Student: The target is an anti-sigma regulatory factor (Ser/Thr protein kinase) from Nonomuraea.

Target sequence: MKTLRFRLPDLPQVRQFVEEGARGAGMPEEAIADFVIAVNEVATNAVTHGTTDGQVRLWPDGDEIVVEVHDNGIWKPGPMPGSVGGMGLWVARMLALDLSLRVGDHGSTVVMRFQGKG

Starting nanobody: QVQLQESGGGLVQAGGSLRLSCTTSGLKSKARAASWFRQAPGEEREFVGAILVSRGIMDYADSVKGRFTISRDNAKNTFYLQMNSLKTEDTAVYYCAAFGRSERRNNNLKDYWGQGTQVTVSS

Predicted starting complex, target first:
């Protein structure tokens, strides 16, 4: 399990962090590009909506990769079918095997599961 | 500059078919995703369907499932919406949107929108 704390200027480091984690877990290269885009959209949201600090955690779980993004702010629901904009979050939903959001007094956490080996 | 241009709208009788086209230009890489929305007078814009390009995963609104199909032609940078078995409630301005980047050194992707094309289904 690997963890990275980040702020908005650190998003390139977040992308590298999760790219290396996905590659290490055996995700095919073509899948890695979309995976990084999905995580980047969630991470950007974490540090642009009422918070300056985020934390990303990444670990393998069998054939899957689990990614957890936590922030200290208030998360608003992302674009849903029928709303304008926000295709990046739609991409995250479509790529993830599962995506869950927990909002609490100490911030919000998005947990995503992705197919590792194809 | 990124531009999307819709075409193929028009007047069609109920039960008929139309194919809409959305041609993208100015993206620095192929669009990662594309989507279709529609808006009838006095209503909010409604999701119609979307495609995730790398996986070929498609999603459709329940109201159009089984009647509408999204496809693409990478060589022409064009996405299509094939609309079959059209109903009068499908009457709307149809918008395409694409998710991609306009700069090589910028890894931030954005949503880009066309100006819309009118589809009118008569009884």
């Amino acid at each position: 399990m690997k963890t990275l704390r980040f702020r908005l200027p650190d998003l390139p480091q977040v992308r590298q962090f999760v790219e290396e984690g996905a590659r290490g877990a055996g995700m095919p290269e073509e899948a890695i590009a979309d995976f990084v885009i999905a995580v980047n959209e969630v991470a950007t949201n974490a540090v642009t909506h009422g918070t300056t600090d985020g934390q990303v955690r990444l670990w393998p779980d069998g054939d899957e990769i689990v990614v957890e993004v936590h922030d200290n702010g208030i998360w608003k629901p992302g674009p849903m079918p029928g709303s304008v904009g926000g295709m990046g979050l739609w991409v995250a939903r479509m790529l993830a095997l599962d995506l869950s959001l927990r909002v609490g007094d100490h911030g919000s956490t998005v947990v995503m599961r992705f197919q590792g080996k194809g | 500059q990124v531009q999307l241009q819709e075409s193929g709208g028009g007047l069609v009788q109920a039960g008929g078919s139309l194919r809409l086209s959305c041609t993208t230009s100015g993206l620095k890489s192929k669009a990662r995703a594309a989507s279709w929305f529609r808006q009838a007078p006095g209503e909010e814009r409604e999701f119609v369907g979307a495609i995730l390009v790398s996986r070929g995963i498609m999603d459709y609104a329940d109201s159009v499932k089984g009647r509408f199909t999204i496809s693409r032609d990478n060589a022409k940078n064009t996405f299509y919406l094939q609309m079959n078995s059209l109903k009068t409630e499908d009457t709307a301005v149809y918008y395409c949107a694409a998710f991609g980047r306009s700069e090589r050194r910028n890894n931030n992707l954005k949503d880009y929108w066309g100006q819309g094309t009118q589809v009118t289904v008569s009884s």

Tutor: All structures and binding outcomes here are predicted, and none is measured.

Student: Numbering sequentially along each chain, the first trial changes the nanobody's serine 35 to arginine, alanine 50 to threonine and serine 54 to alanine. Ser35 grazes the target's Met87, Ala50 lies against its Trp90, and Ser54 hydrogen-bonds to its Asp34. How is the predicted favourability of binding affected?

Tutor: It goes down, with no reliable placement for the nanobody. Crowding near the target's Met87 and Trp90 or the missing hydrogen bond could be responsible.

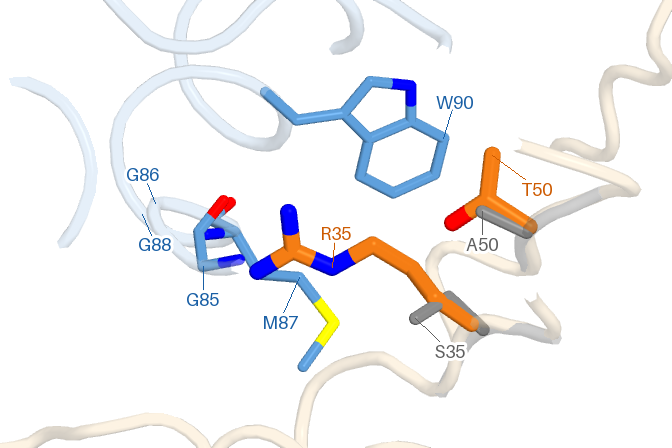
Serine 35 to arginine and alanine 50 to threonine, overlaid on the earlier pose near Met87 and Trp90, with old side chains gray, new ones orange and target residues blue. Each close-up shows one of several predicted models, with close polar atoms joined by dashes; the text goes by what most predictions agree on, which may be fewer bonds.

Student: Next is leucine 109 to threonine in CDR3, where the leucine touches the target's Ile37. Where does the variant land relative to the baseline?

Tutor: On par in the predictions, so the baseline stays. Thr109 finds no steady partner, suggesting the leucine's contact adds little in this pose.

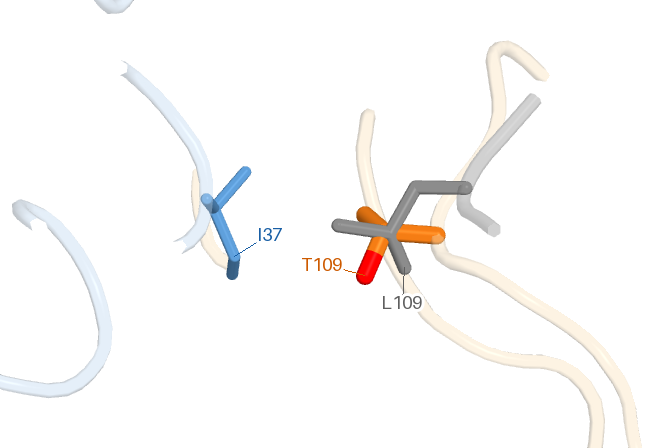
Leucine 109 to threonine beside the target's Ile37.

Student: Take valine 53 to alanine, asparagine 107 to leucine and aspartate 111 to tryptophan. Val53 has no steady contact, Asn107 touches the target's Arg15, and Asp111 meets its Gly85 and Met87 and hydrogen-bonds to its Gly86 backbone. Is predicted affinity intact?

Tutor: No, it drops. No dependable pose emerges, so the contacts cannot identify a cause.

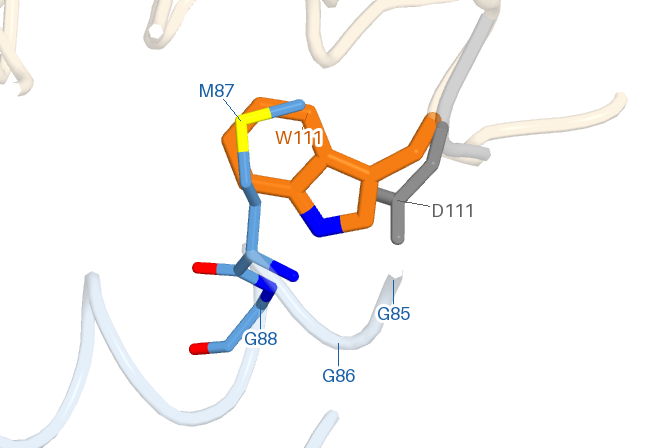
Aspartate 111 to tryptophan, overlaid on the earlier pose near the target's Gly85 to Gly88.

Student: Now leucine 52 to threonine, methionine 58 to threonine and asparagine 108 to isoleucine. Leu52 in CDR2 rests on the target's Trp90, Val91 and Leu95, Met58 has no partner, and Asn108 brushes its Arg15 and Asn40. What happens to computed favourability?

Tutor: It goes up, making this the baseline. Thr52 meets the target's Trp90 and Met94, Ile108 rests on its Arg15, and Thr58 stays free. The nanobody shifts, losing Ser54's hydrogen bond and bringing its Phe37 onto the target's Val84 and Met87. The smaller residue at 52 may permit this reseating, though no change is isolated.

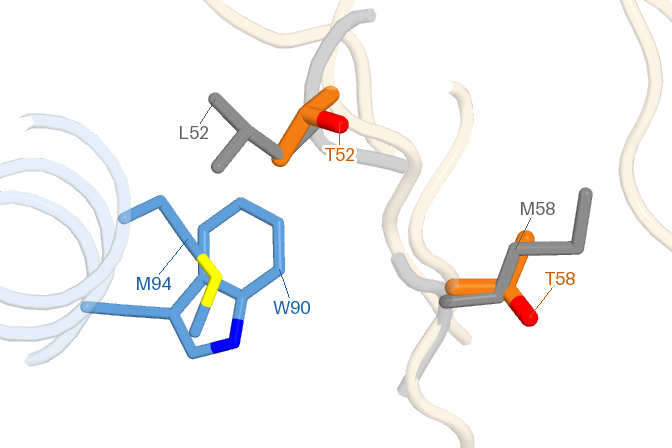
Leucine 52 to threonine and methionine 58 to threonine near the target's Trp90 and Met94, with the old binder overlaid on the new pose.

Student: What about alanine 33 to isoleucine, serine 54 to tyrosine and aspartate 111 to tryptophan? Ala33 in CDR1 touches the target's Trp90, while the other two now lack steady contacts. Where does this land?

Tutor: Above the baseline in the predictions, and all three carry forward. Ile33 spans the target's Trp90, Val91 and Leu95, and Trp111 covers its Met87 and Trp90. Tyr54 lies against its Glu30 and Ala31 and hydrogen-bonds to its Gln115. The pose shifts again, giving the nanobody's Arg32 a salt bridge to the target's Glu30. Burying more hydrophobic surface probably helps. Trp111 also appears in an earlier losing combination, so its companions or the pose seem to matter.

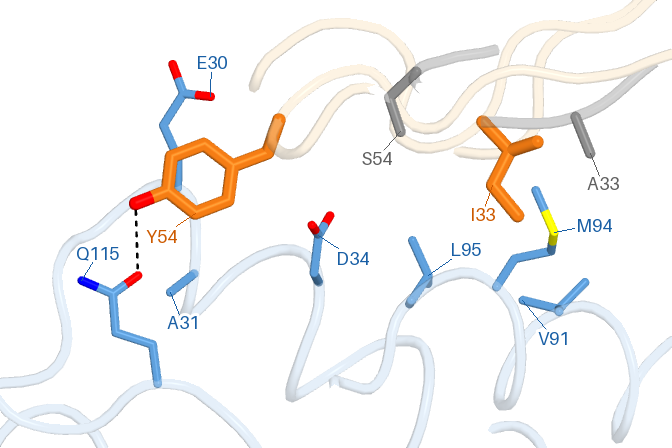
Alanine 33 to isoleucine and serine 54 to tyrosine near the target's Glu30, Ala31, Val91, Leu95 and Gln115.

Student: Does asparagine 106 to aspartate, at a CDR3 position without steady contact, leave predicted affinity intact?

Tutor: Yes, it is about the same, and the baseline stays. Asp106 also has no partner, so its charge probably goes unfelt.

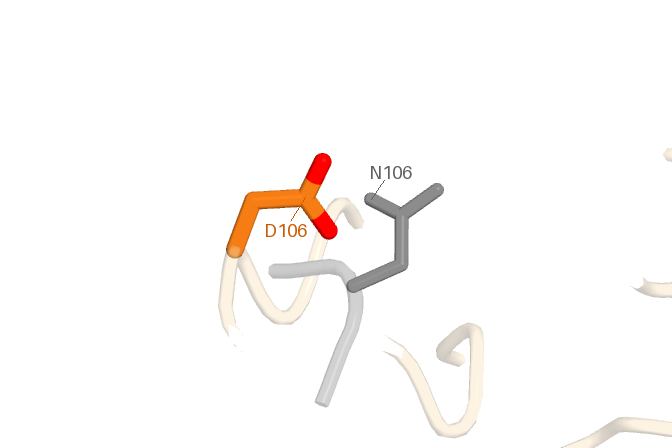
Asparagine 106 to aspartate, with no target residue close enough to draw.

Student: Consider isoleucine 33 to tyrosine, tyrosine 54 to arginine and arginine 55 to valine. The first two hold the contacts just described, and Arg55 hydrogen-bonds to the target's Ala96 backbone and touches its Leu97. How does predicted favourability respond?

Tutor: It falls sharply, and no trustworthy pose remains. Tyrosine may be too bulky at 33, and valine's side chain cannot hydrogen-bond, but the effects are inseparable.

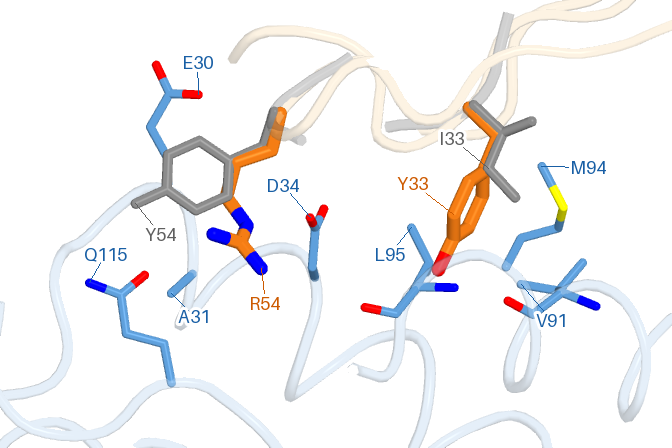
Isoleucine 33 to tyrosine and tyrosine 54 to arginine, overlaid on the earlier pose near the target's Glu30, Ala31, Val91 and Leu95.

Student: Then come arginine 104 to alanine and asparagine 107 to lysine in CDR3. Arg104 has no steady contact, and Asn107 skims the target's Arg15. Where does this variant fall?

Tutor: It is predicted above the baseline and replaces it. Ala104 stays free and Lys107 only skims the same arginine, so their contacts don't explain the gain. The nanobody's Arg101 now reaches the target's Ile37, perhaps because the loop settles differently.

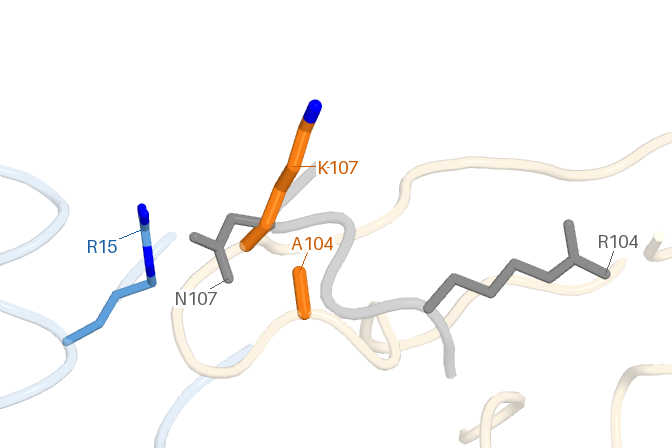
Arginine 104 to alanine and asparagine 107 to lysine near the target's Arg15.

Student: Does arginine 101 to glutamate, replacing that partner of the target's Ile37, preserve predicted affinity?

Tutor: No, affinity drops. Glu101 makes no steady contact, although the nanobody's Trp111 picks up the target's Val91. A shorter, negative side chain probably suits this hydrophobic spot on an acidic helix poorly.

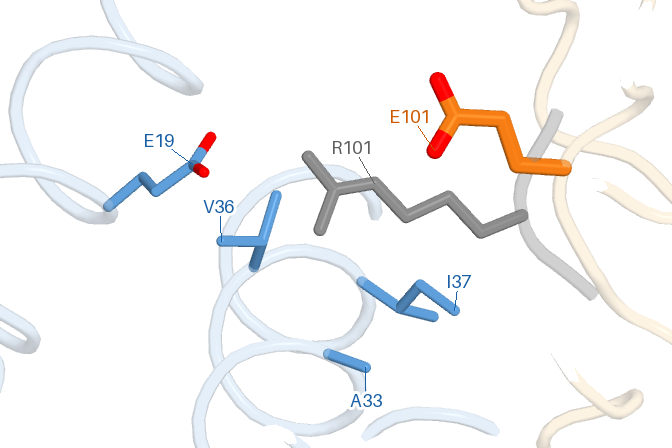
Arginine 101 to glutamate near the target's Glu19, Ala33, Val36 and Ile37.

Student: Next are arginine 55 to lysine and asparagine 106 to leucine. Arg55 hydrogen-bonds to the backbone of the target's Leu95 and Ala96 and touches its Leu97, while Asn106 grazes its Arg15. How is computed favourability affected?

Tutor: It goes far down. Lys55 bonds to the target's Gln115 instead, Leu106 is free, and the nanobody's Arg32 and Arg101 lose contacts. Charge alone seems insufficient at 55, where arginine's broad tip can engage several backbone carbonyls at a helix end, though the second change may contribute.

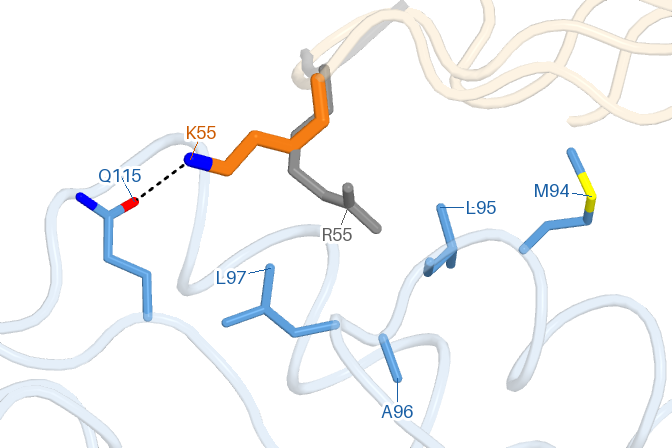
Arginine 55 to lysine beside the target's Met94 to Leu97 and Gln115.

Student: How about isoleucine 33 to phenylalanine, glycine 100 to glutamate and arginine 101 to tyrosine? Ile33 sits on the target's Trp90, Val91 and Leu95, Gly100 brushes its Ile37, and Arg101 rests on that residue. Where does this land?

Tutor: Far below the baseline in the predictions. Phe33 keeps the target's Val91 and Leu95 but loses its Trp90, and neither Glu100 nor Tyr101 finds a partner. A ring may fit poorly at 33, or replacing the flexible glycine may distort CDR3.

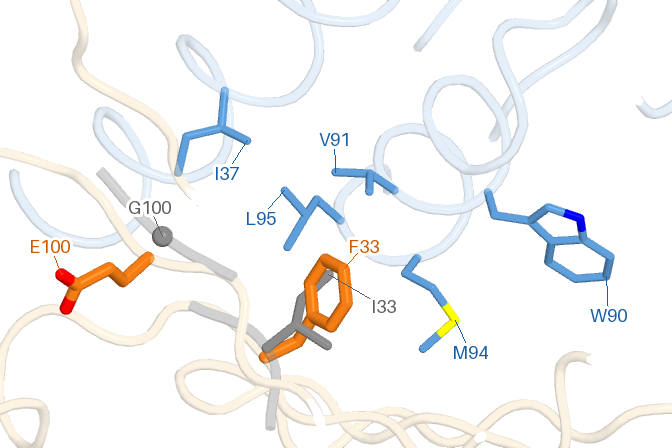
Isoleucine 33 to phenylalanine and glycine 100 to glutamate near the target's Ile37, Trp90, Val91 and Leu95.

Student: Take arginine 32 to histidine, tyrosine 54 to asparagine and aspartate 59 to lysine. Arg32 forms salt bridges with the target's Glu30 and Asp34, bonds to its Glu30 backbone and touches its Ala33 and Ile37. Tyr54 meets its Glu30, Ala31 and Gln115, while Asp59 hydrogen-bonds to its Trp90 and touches its Met94. Is predicted affinity intact?

Tutor: No, it drops steeply, and the pose shifts. His32 keeps only the target's Ile37, Asn54 bonds to its Asp34, and Lys59 bonds to its Arg93 backbone while still touching its Met94. These bonds apparently cannot replace the salt bridges and the lost contacts with the target's Trp90.

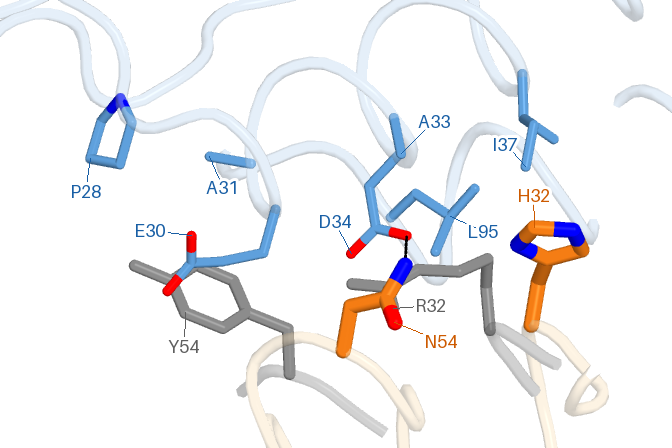
Arginine 32 to histidine and tyrosine 54 to asparagine near the target's Glu30, Ala31, Asp34 and Ile37.

Student: Leucine 109 to threonine comes up again, with the leucine now lacking steady contact. What happens to predicted favourability?

Tutor: It goes up, and this becomes the baseline. Thr109 touches the target's Ile37 and hydrogen-bonds to its Glu41, while the nanobody's Arg32 gains the target's Leu95. Threonine offers both a methyl and a hydroxyl, and the intervening changes probably position it to use them.

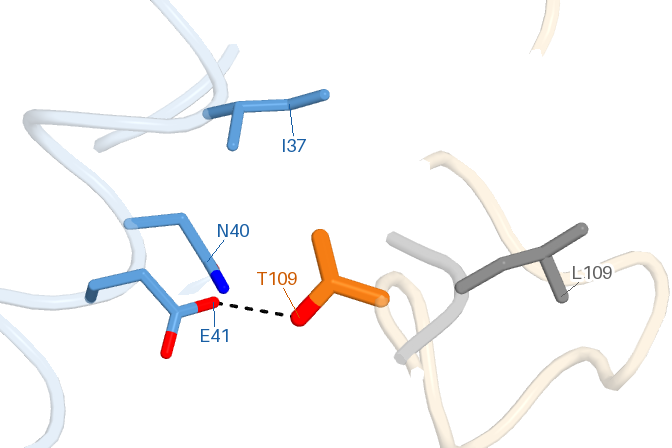
Leucine 109 to threonine beside the target's Ile37, Asn40 and Glu41.

Student: Now arginine 32 to lysine, threonine 52 to serine and threonine 58 to isoleucine. Arg32 holds both salt bridges, Thr52 rests on the target's Met94, and Thr58 grazes it. Where does the variant land?

Tutor: Below the baseline, as modelled. Lys32 retains only the target's Ile37, Ser52 keeps its Met94, and Ile58 is free. The nanobody's Arg55 also loses two backbone bonds, so a weaker polar network is the likely cost.

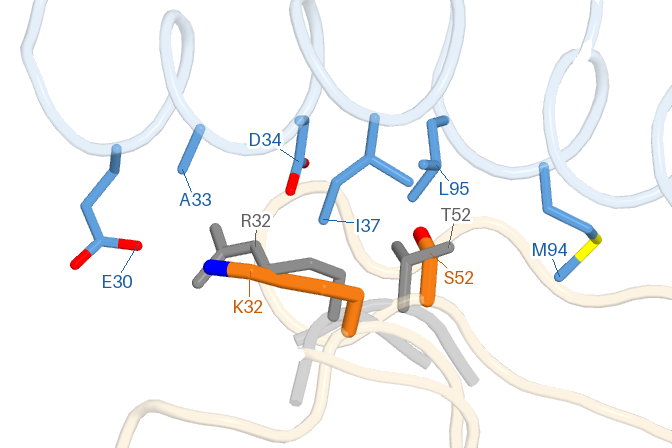
Arginine 32 to lysine and threonine 52 to serine near the target's Glu30, Asp34, Ile37 and Met94.

Student: Does predicted affinity survive arginine 101 to phenylalanine with tryptophan 111 to valine? Arg101 touches the target's Ile37, and Trp111 covers its Met87 and Trp90.

Tutor: No, affinity drops. Phe101 spreads over the target's Ala33, Val36 and Ile37, but Val111 loses contact. The nanobody's Phe99 leaves the target's Ile37 and Glu41 for its Met87 and Trp90, apparently filling the tryptophan's space at a price.

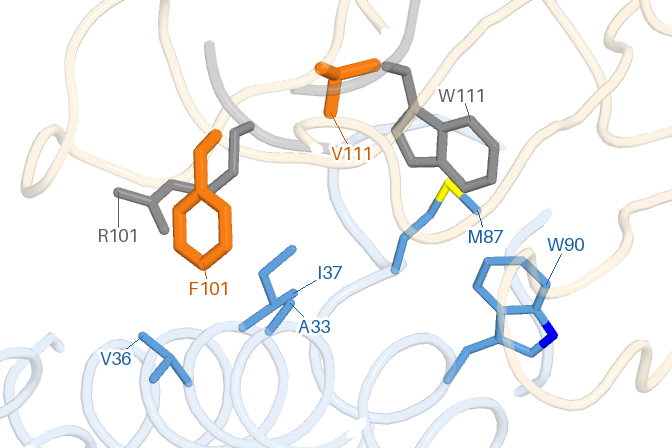
Arginine 101 to phenylalanine and tryptophan 111 to valine near the target's Ala33, Val36, Ile37, Met87 and Trp90.

Student: How does arginine 55 to tyrosine affect computed favourability? The arginine bonds to the backbone of the target's Met94, Leu95 and Ala96 and touches its Leu97.

Tutor: It goes down. Tyr55 lies against the target's Leu95, Leu97 and Gln115 and bonds to that glutamine's backbone, while the nanobody's Arg32 rearranges. This lone change suggests that ring packing cannot replace arginine's hold on the helix end.

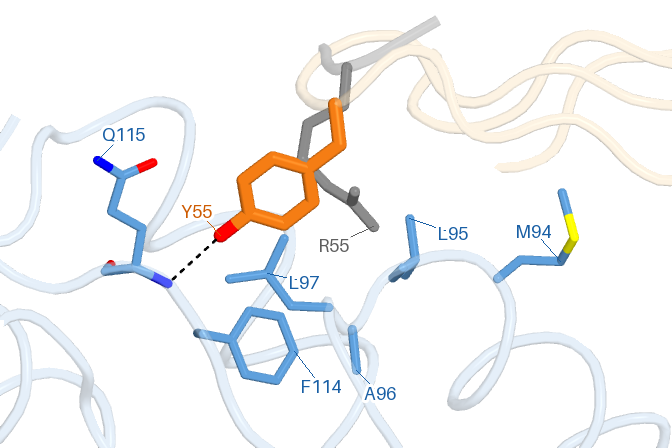
Arginine 55 to tyrosine beside the target's Met94 to Leu97, Phe114 and Gln115.

Student: Consider arginine 32 to lysine with tyrosine 54 to lysine. Arg32 bridges the target's Glu30 and Asp34, and Tyr54 meets its Glu30, Ala31 and Gln115. Where does this land?

Tutor: Below the baseline in the predictions. Both lysines form salt bridges with the target's Asp34, and Lys54 bonds to its Glu30 backbone, but the Glu30 salt bridge and Gln115 bond vanish. Two charges sharing one aspartate probably achieve less than the wider network.

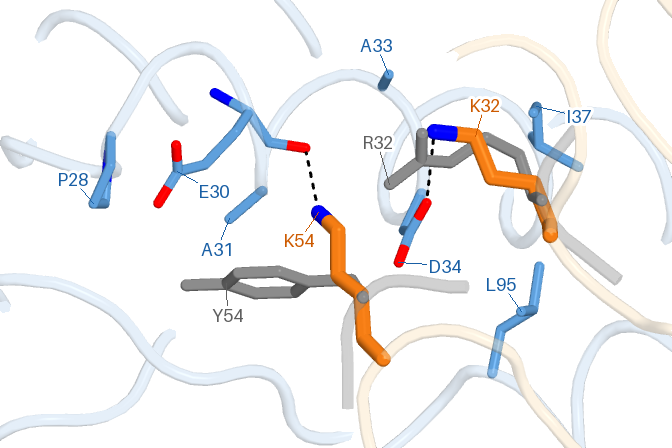
Arginine 32 to lysine and tyrosine 54 to lysine near the target's Glu30, Ala31 and Asp34.

Student: Do arginine 55 to tryptophan and arginine 101 to tyrosine leave predicted affinity intact? Arg55 holds the target's helix end, and Arg101 touches its Ile37.

Tutor: No, it drops. Trp55 rests on the target's Leu97 and Gln115 without hydrogen bonds, while Tyr101 touches its Ala33 and Ile37 and bonds to that alanine's backbone. Losing Arg55's backbone bonds is again a plausible cause.

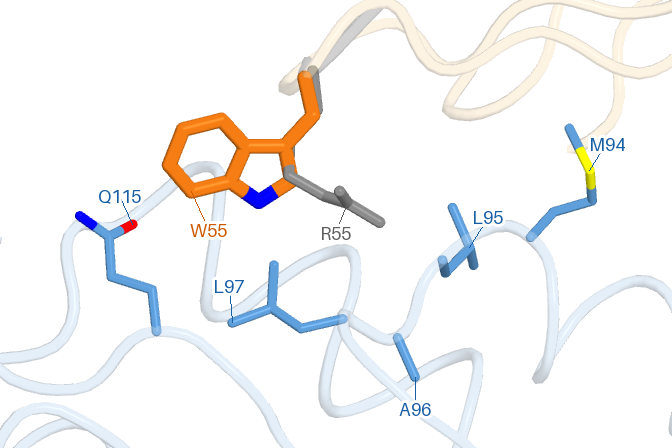
Arginine 55 to tryptophan beside the target's Met94 to Leu97 and Gln115.

Student: Which design is best overall?

Tutor: The baseline that gains Thr109, which also carries Ile33, Thr52, Tyr54, Thr58, Ala104, Lys107, Ile108 and Trp111. It is predicted to bind far better than the start, with a confidently modelled interface.

Final nanobody: QVQLQESGGGLVQAGGSLRLSCTTSGLKSKARIASWFRQAPGEEREFVGAITVYRGITDYADSVKGRFTISRDNAKNTFYLQMNSLKTEDTAVYYCAAFGRSEARNKITKWYWGQGTQVTVSS

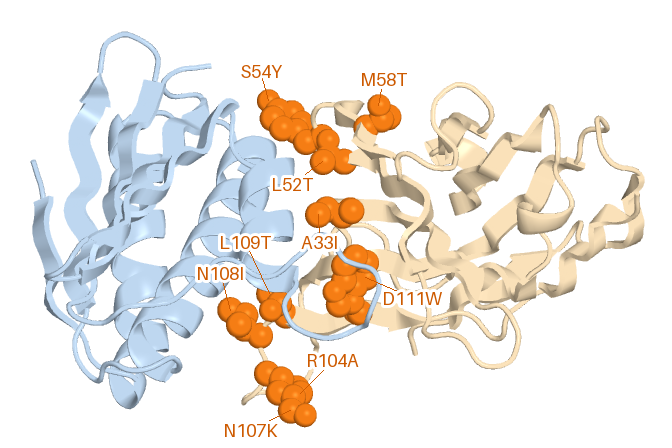
The final complex, with the target pale blue, the binder pale orange and side chains that differ from the start as orange spheres.

Student: What does this target want from a binder?

Tutor: The predictions favor covering the target's hydrophobic Met87, Trp90, Val91, Met94 and Leu95 with a branched aliphatic residue at nanobody position 33, a small one at 52 and tryptophan at 111, with Asp59 bonding to the target's Trp90. Around that patch, they favor Arg32 for the target's Glu30 and Asp34, Tyr54 for its Ala31 and Gln115, and Arg55 for the backbone at its helix end. In CDR3, they favor Phe99, Arg101 and Thr109 around the target's Ile37, with the threonine's hydroxyl reaching its Glu41.

The clearest things to avoid are tyrosine at 55 and glutamate at 101, each predicted to weaken binding alone. Other replacements for Arg32 or Arg55, even lysine, and rings at 33 or 101 appear only in losing combinations, so those warnings are less certain.